Designing a minibinder for a Chitinophaga KTSC domain-containing protein

The binder covers a surface of this Chitinophaga KTSC domain-containing protein made up of β-strands, an aromatic turn, and the end of a helix with the loop that follows it. The 92-residue binder meets it with two helices and an N-terminal loop.

Target sequence: MTMTTEQYLINITYAGKVLQLPVRIIHEGFFYKICVDIDGTEVSFARDDHNGLRPMNHQKDFEPQFLYLVGKAIQQQRLAYN

Starting binder: NNNSNSIYFRHLRRRMRAAIKFLRMVIKQLKEKGKVDKKYIKLKKRAKKALKSDISFLEDQKEKGLLSEEELEILAEAEEVIEELEEAEAEQ

Predicted structure:
Amino acid sequence: MTMTTEQYLINITYAGKVLQLPVRIIHEGFFYKICVDIDGTEVSFARDDHNGLRPMNHQKDFEPQFLYLVGKAIQQQRLAYN
Amino acid sequence: NNNSNSIYFRHLRRRMRAAIKFLRMVIKQLKEKGKVDKKYIKLKKRAKKALKSDISFLEDQKEKGLLSEEELEILAEAEEVIEELEEAEAEQ
């Protein structure tokens, strides 16, 4: 199986601040893994039972509402318009 | 008002196309040989589960009016592949 990685930036507004976070999407065959770098910590996201994205690790290291917004931004933010 | 340019949807579509292609090969094996090669059994199970999950997600998005024409086409194709796969498996 071939593994490929693509990187993006997403924007989060939280606690009155705009944050820009790197997102890596790693493909292996017909599966993918979503990883976000938050202050040097790599947080993985996966689809939950309600078709949203939830953190799979480090959930105690960050505010739950913040990680929720990160998950929503990954699903909803559009790629940069050229 | 559609999701076609989102980071998530771009990669979801890519995964779905790969799974559809693979499962069509599996369907061909079932119809021609009556069984799936041993090396693909585990991968077929994973691909079927992943694609069914993707269908559920896209159907939810469709109800919200959030799918592009391309995503509607992929959803229909995925539903067809799953239906064909389950029919072929039932003939075992």
């Amino acid at each position: 199986m071939t593994m490929t990685t693509e990187q993006y930036l997403i924007n989060i507004t939280y606690a009155g601040k705009v944050l820009q976070l790197p997102v890596r999407i790693i493909h292996e065959g017909f599966f993918y893994k979503i990883c976000v770098d938050i202050d040097g910590t790599e947080v993985s996201f996966a689809r939950d039972d309600h078709n949203g994205l939830r953190p799979m690790n480090h959930q105690k290291d960050f505010e739950p509402q913040f990680l929720y917004l990160v998950g929503k931004a990954i699903q909803q933010q559009r790629l940069a318009y050229n | 008002n559609n999701n076609s340019n989102s980071i998530y949807f771009r990669h979801l579509r890519r995964r779905m196309r790969a799974a559809i292609k693979f499962l069509r090969m599996v369907i061909k094996q079932l119809k021609e040989k009556g069984k799936v090669d041993k090396k693909y059994i585990k991968l077929k199970k994973r691909a079927k589960k992943a694609l069914k999950s993707d269908i559920s997600f896209l159907e939810d998005q469709k109800e919200k009016g959030l799918l592009s024409e391309e995503e509607l086409e992929i959803l229909a194709e995925a539903e067809e592949v799953i239906e064909e796969l389950e029919e072929a498996e039932a003939e075992q």

All structures and binding effects here are computed and would need confirming by experiment. Each candidate is made from, and compared with, the parent sequence, meaning the best design so far.

1. Q: Binder Arg14, in helix 1, forms a salt bridge with target Glu6, hydrogen-bonds to Thr4 and rests against His27. Is R14F a weaker or stronger partner? A: Weaker, by prediction. No reliable bound arrangement emerges, so the contacts cannot explain why.

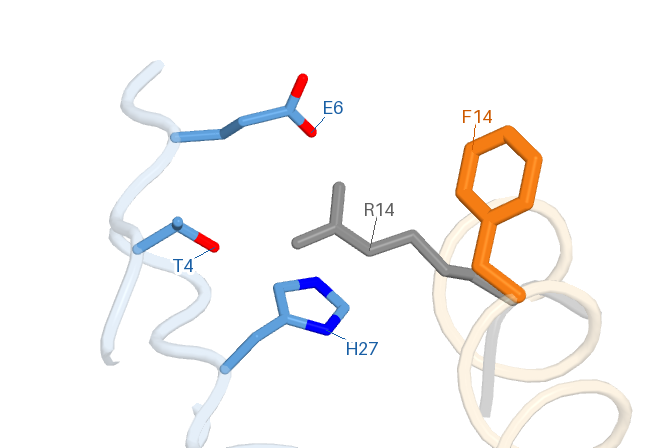
R14F, with the old side chain gray, the new one orange, and target Thr4, Glu6 and His27 blue. Each close-up shows one of several predicted models, with close polar atoms joined by dashes; some don't hold up in repeat predictions, and the text doesn't count them.

2. Q: Binder Ser4, in the N-terminal loop, grazes target Arg78. How would binding shift with S4M? A: It is predicted to stay about level. Methionine finds no lasting partner, and losses elsewhere, including binder Arg14's salt bridge, carry no evident cost.

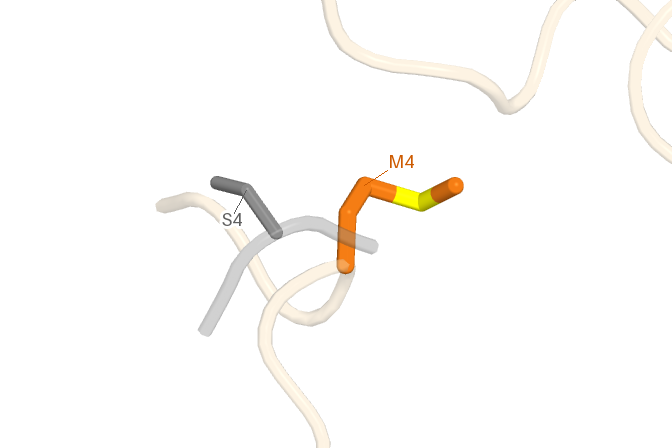
S4M, with the old binder overlaid on the new pose and no target residue near enough to draw.

3. Q: Binder Asp54, in helix 2, forms a salt bridge with target Arg47. How does D54L change binding? A: It sharply erodes predicted binding. The complex cannot be modelled with confidence, plausibly because leucine offers nothing to balance the arginine's charge.

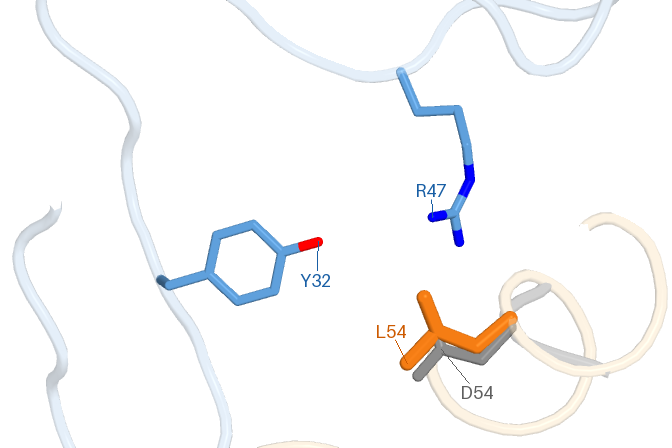
D54L overlaid on the earlier pose, with target Tyr32 and Arg47.

4. Q: Binder His11, in helix 1, sits against target Ile25 and hydrogen-bonds to target Glu6, Tyr8 and His27. Is H11R a weaker or stronger partner? A: Far weaker, the prediction says. No dependable pose results. A long, charged side chain probably cannot replace a compact ring among these neighbours.

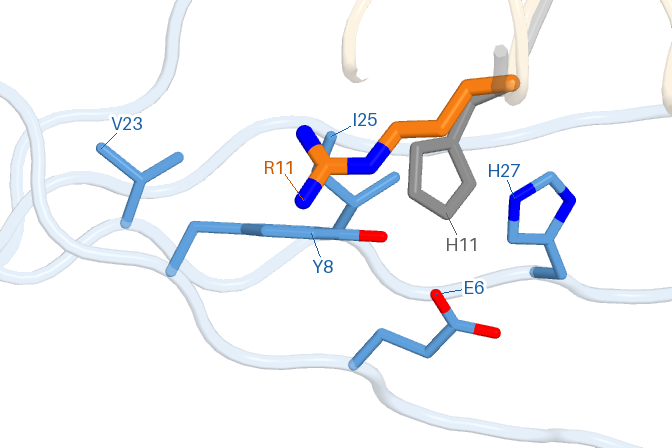
H11R overlaid on the earlier pose, with target Glu6, Tyr8, Ile25 and His27.

5. Q: How would binding shift if binder Arg14, which contacts target Thr4, Glu6 and His27, took the substitution R14W? A: Little shift is expected. Tryptophan lies against all three residues, suggesting that the salt bridge is dispensable.

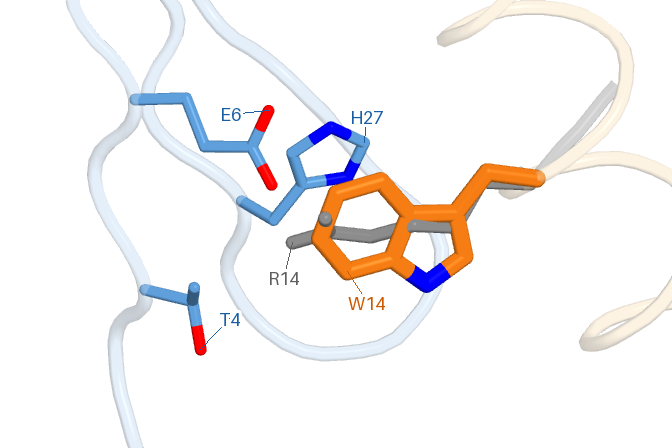
R14W beside target Thr4, Glu6 and His27.

6. Q: Binder Arg15, in helix 1, leans on target Phe30 and Tyr32, close to the likewise positive Arg47. What does R15Y do to binding? A: It lowers computed binding. The pose is uncertain, though a rigid aromatic ring may be too bulky here.

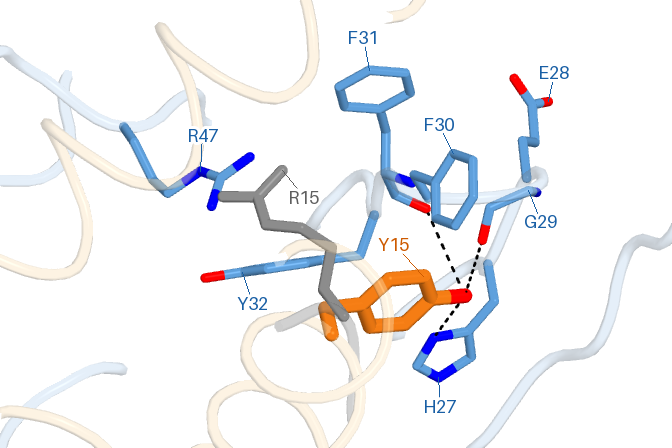
R15Y among target residues including Phe30, Phe31, Tyr32 and Arg47.

7. Q: Binder Asp54 pairs with target Arg47. Does D54T make a weaker or stronger partner? A: A much weaker one is predicted, with no convincing pose. Threonine is small and polar but neutral, which points to the negative charge as what matters.

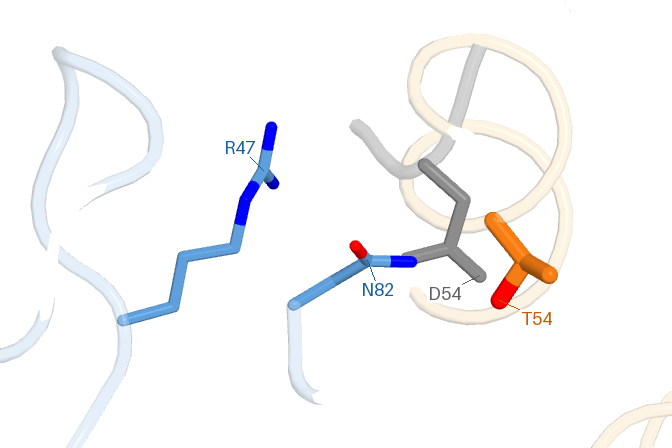
D54T near target Arg47 and Asn82.

8. Q: Binder Arg15 touches target Phe30 and Tyr32 and lies near Arg47. How would binding respond to R15Q? A: It is predicted to strengthen. Glutamine stays against Tyr32 and hydrogen-bonds to the Phe30 backbone, while probably relieving repulsion from Arg47. This candidate becomes the parent sequence.

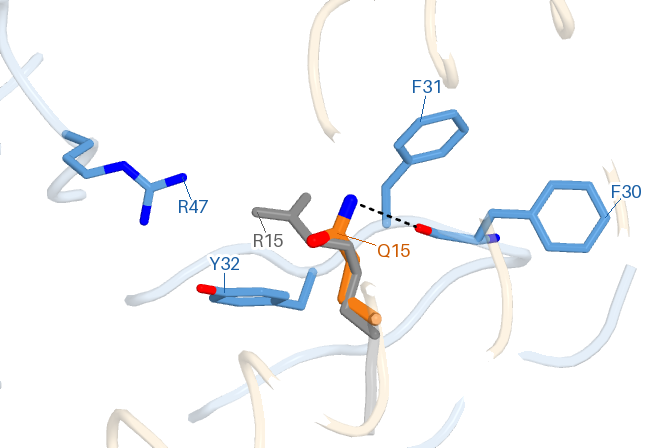
R15Q with target Phe30, Phe31, Tyr32 and Arg47.

9. Q: Binder Arg14 still reaches target Thr4, Glu6 and His27. How does R14I change binding? A: It leaves modelled binding much as it is. Isoleucine keeps only the His27 contact, again implying that the arginine's polar bonds add little.

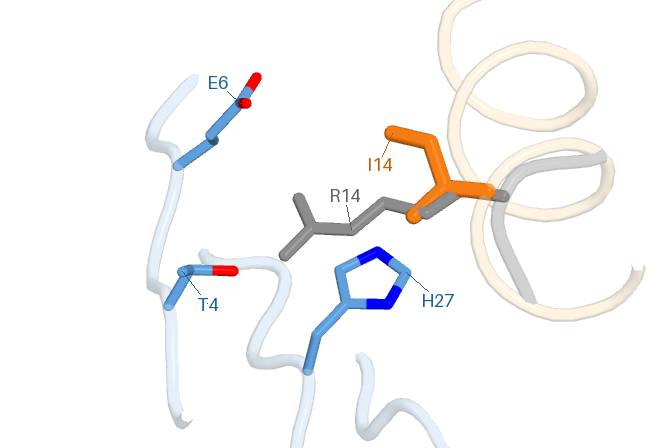
R14I beside target Thr4, Glu6 and His27.

10. Q: Binder Phe22, in helix 1, rests on target Phe30. Is F22L a weaker or stronger partner? A: Weaker, as computed. Leucine still touches Phe30, but likely makes a poorer match for that ring than a broad aromatic side chain does.

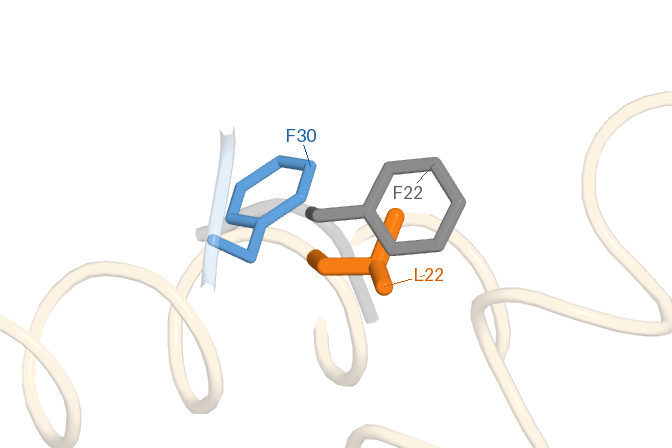
F22L next to target Phe30.

11. Q: Binder His11 now nestles against target Glu6, Tyr8, Ile25 and His27, hydrogen-bonding to Tyr8 and His27. How would binding shift with H11Y? A: It is expected to weaken greatly. Tyrosine loses both hydrogen bonds, and the backbone bonds from binder Asn5 and Ile7 to target Leu79 and Gln77 also vanish. The larger ring may displace the binder's N-terminal end.

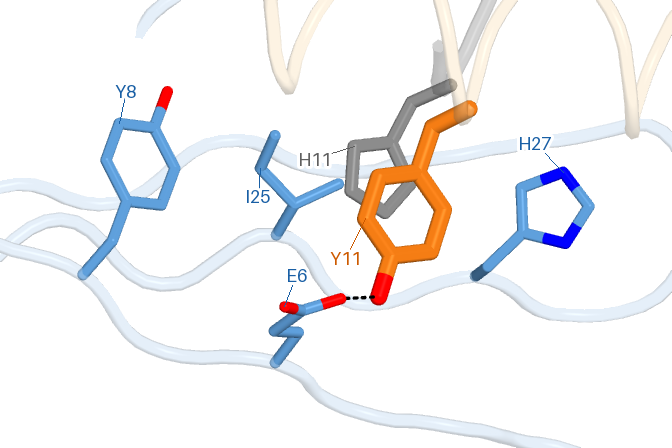
H11Y with target Glu6, Tyr8, Ile25 and His27.

12. Q: Binder Arg10, in helix 1, forms a salt bridge with target Glu6. What does R10M do to binding? A: It leaves predicted binding about unchanged. Methionine settles against target Leu79, perhaps trading a charge pair for a nonpolar contact of similar worth.

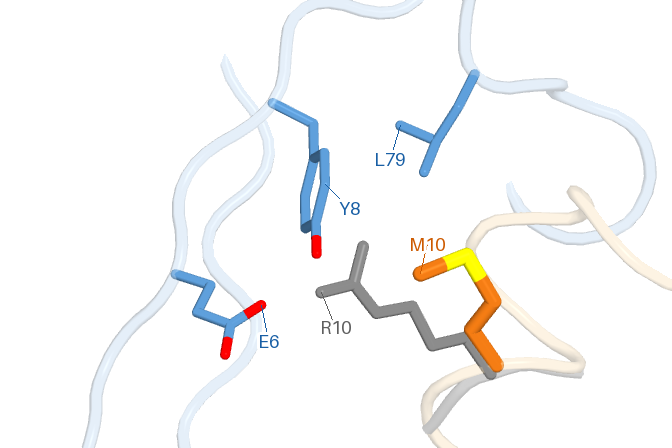
R10M with target Glu6, Tyr8 and Leu79.

13. Q: Binder Asp54 retains its salt bridge to target Arg47. Is D54Y a weaker or stronger partner? A: Far weaker, by prediction. No trustworthy pose is found. Three dissimilar neutral residues have now fared alike, strengthening the case for a carboxylate here.

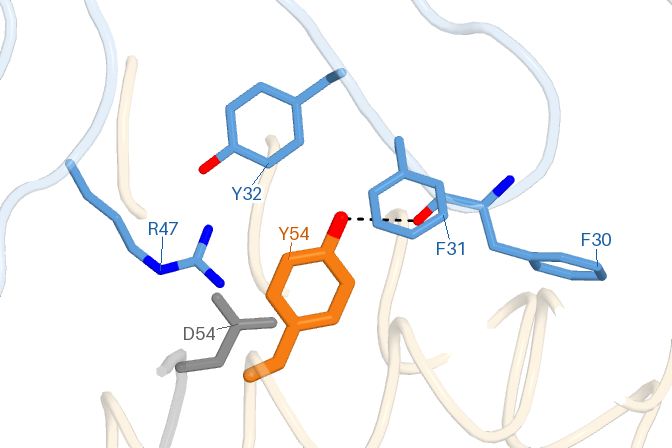
D54Y with target Phe30, Phe31, Tyr32 and Arg47.

14. Q: Binder Leu12, in helix 1, only brushes target Tyr32 and Arg47. How would binding move with L12W? A: It is predicted to weaken. Tryptophan presses against both, but binder Tyr8 loses its hydrogen bond to Arg47, among other rearrangements. The added bulk may disturb more than it contributes.

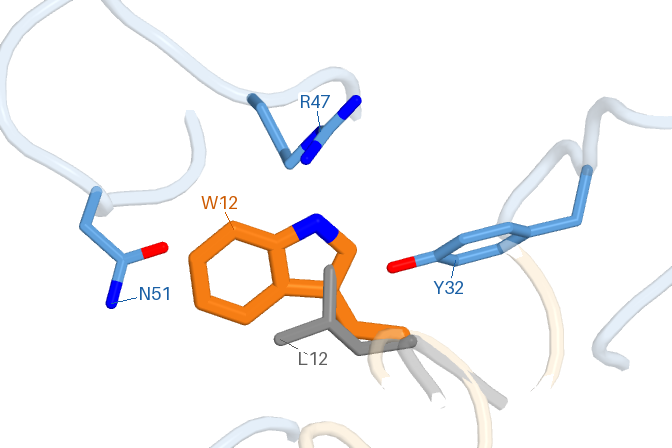
L12W with target Tyr32, Arg47 and Asn51.

15. Q: Binder Asp60, in helix 2, hydrogen-bonds to target Asn51. How does D60T change binding? A: It erodes computed binding. Threonine scarcely reaches Asn51, so the missing hydrogen bond is a likely cause.

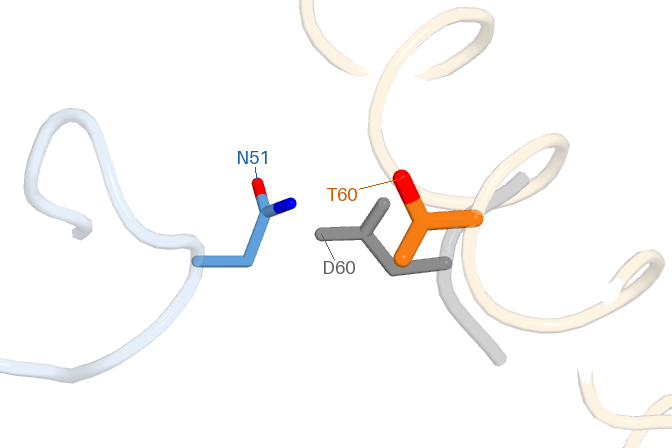
D60T near target Asn51.

16. Q: Binder Ala50, in helix 2, touches target Phe31. Is A50V a weaker or stronger partner? A: Stronger, as modelled. Valine keeps that contact and probably fills the space beside the ring better. Contacts also appear elsewhere, including a hydrogen bond from the binder's Ser53 backbone to target Arg47. A50V joins R15Q in the parent sequence.

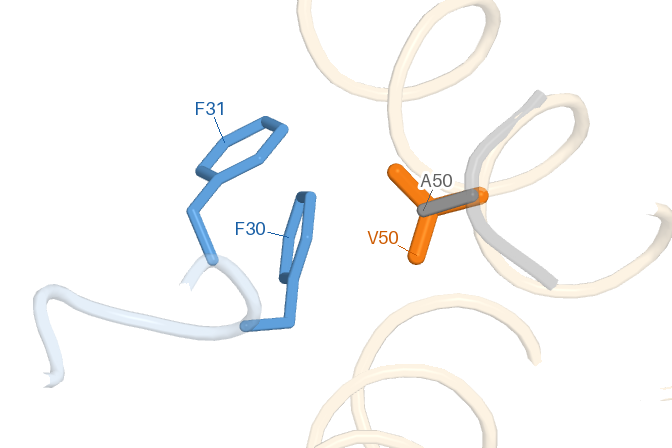
A50V beside target Phe30 and Phe31.

17. Q: Binder Gln15 hydrogen-bonds to the target's Phe30 backbone and lies against Tyr32. How would binding shift with Q15W? A: A large drop is predicted. Tryptophan contacts target Ile25, His27 and Tyr32 without the backbone bond, and binder His11 loses its hold on target Tyr8. As with tyrosine, a bulky ring seems to crowd this site.

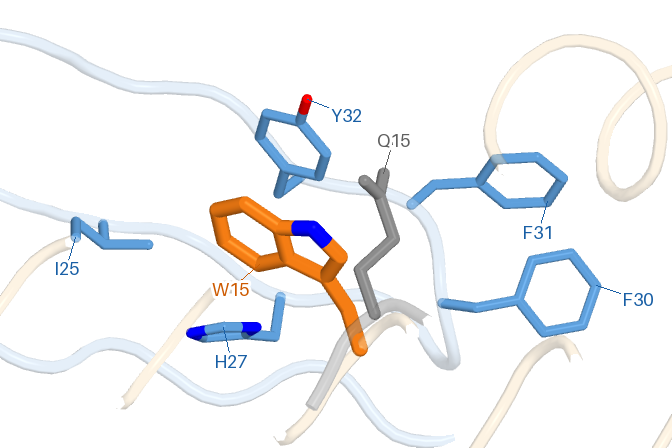
Q15W with target Ile25, His27, Phe30, Phe31 and Tyr32.

18. Q: Binder Ala18, in helix 1, sits against target Phe30. How does A18G change binding? A: It greatly boosts predicted binding. Glycine hardly meets Phe30, while binder Gln15 gives up its hydrogen bond to that residue and settles against target Phe30 and Phe31. Glycine usually destabilizes helices, but removing the methyl group may let the target's turn seat better. The substitution is kept.

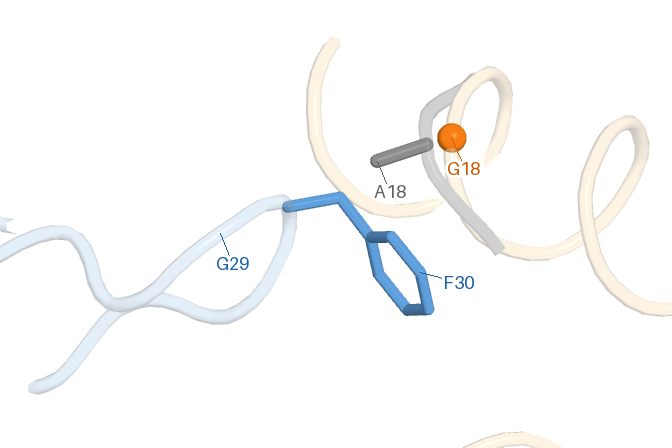
A18G beside target Gly29 and Phe30.

The best design overall, R15Q+A50V+A18G, is predicted to bind far better than the starting binder: NNNSNSIYFRHLRRQMRGAIKFLRMVIKQLKEKGKVDKKYIKLKKRAKKVLKSDISFLEDQKEKGLLSEEELEILAEAEEVIEELEEAEAEQ

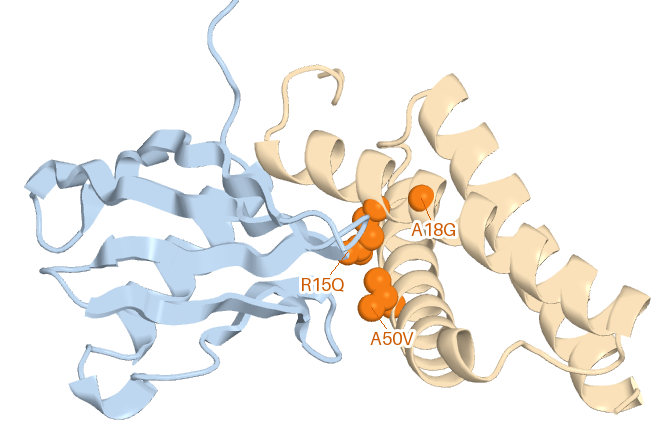
The final complex, with the target pale blue, the binder pale orange and the R15Q+A50V+A18G substitutions as orange spheres.

The predictions favor two polar anchors on the binder. One is histidine at 11, hydrogen-bonded to target Tyr8 and His27, and the other is a negatively charged aspartate at 54, paired with target Arg47. Every replacement tried at either position is very costly. Binder Asp60 adds a useful hydrogen bond to target Asn51.

Around target Phe30 and Phe31, they favor a close but uncrowded fit from the binder: neutral glutamine at 15, glycine at 18, an aromatic ring at 22 and valine at 50. Binder Asn5, Ile7, Tyr8 and Phe57 also line the modelled interface, though no substitution tests them.

Binder positions 4, 10 and 14 tolerate some change without gain, although phenylalanine at 14 is disfavored. The predictions argue against bulky aromatics at 11, 12 and 15, a positive charge at 15 beside target Arg47, and loss of the negative charge at 54.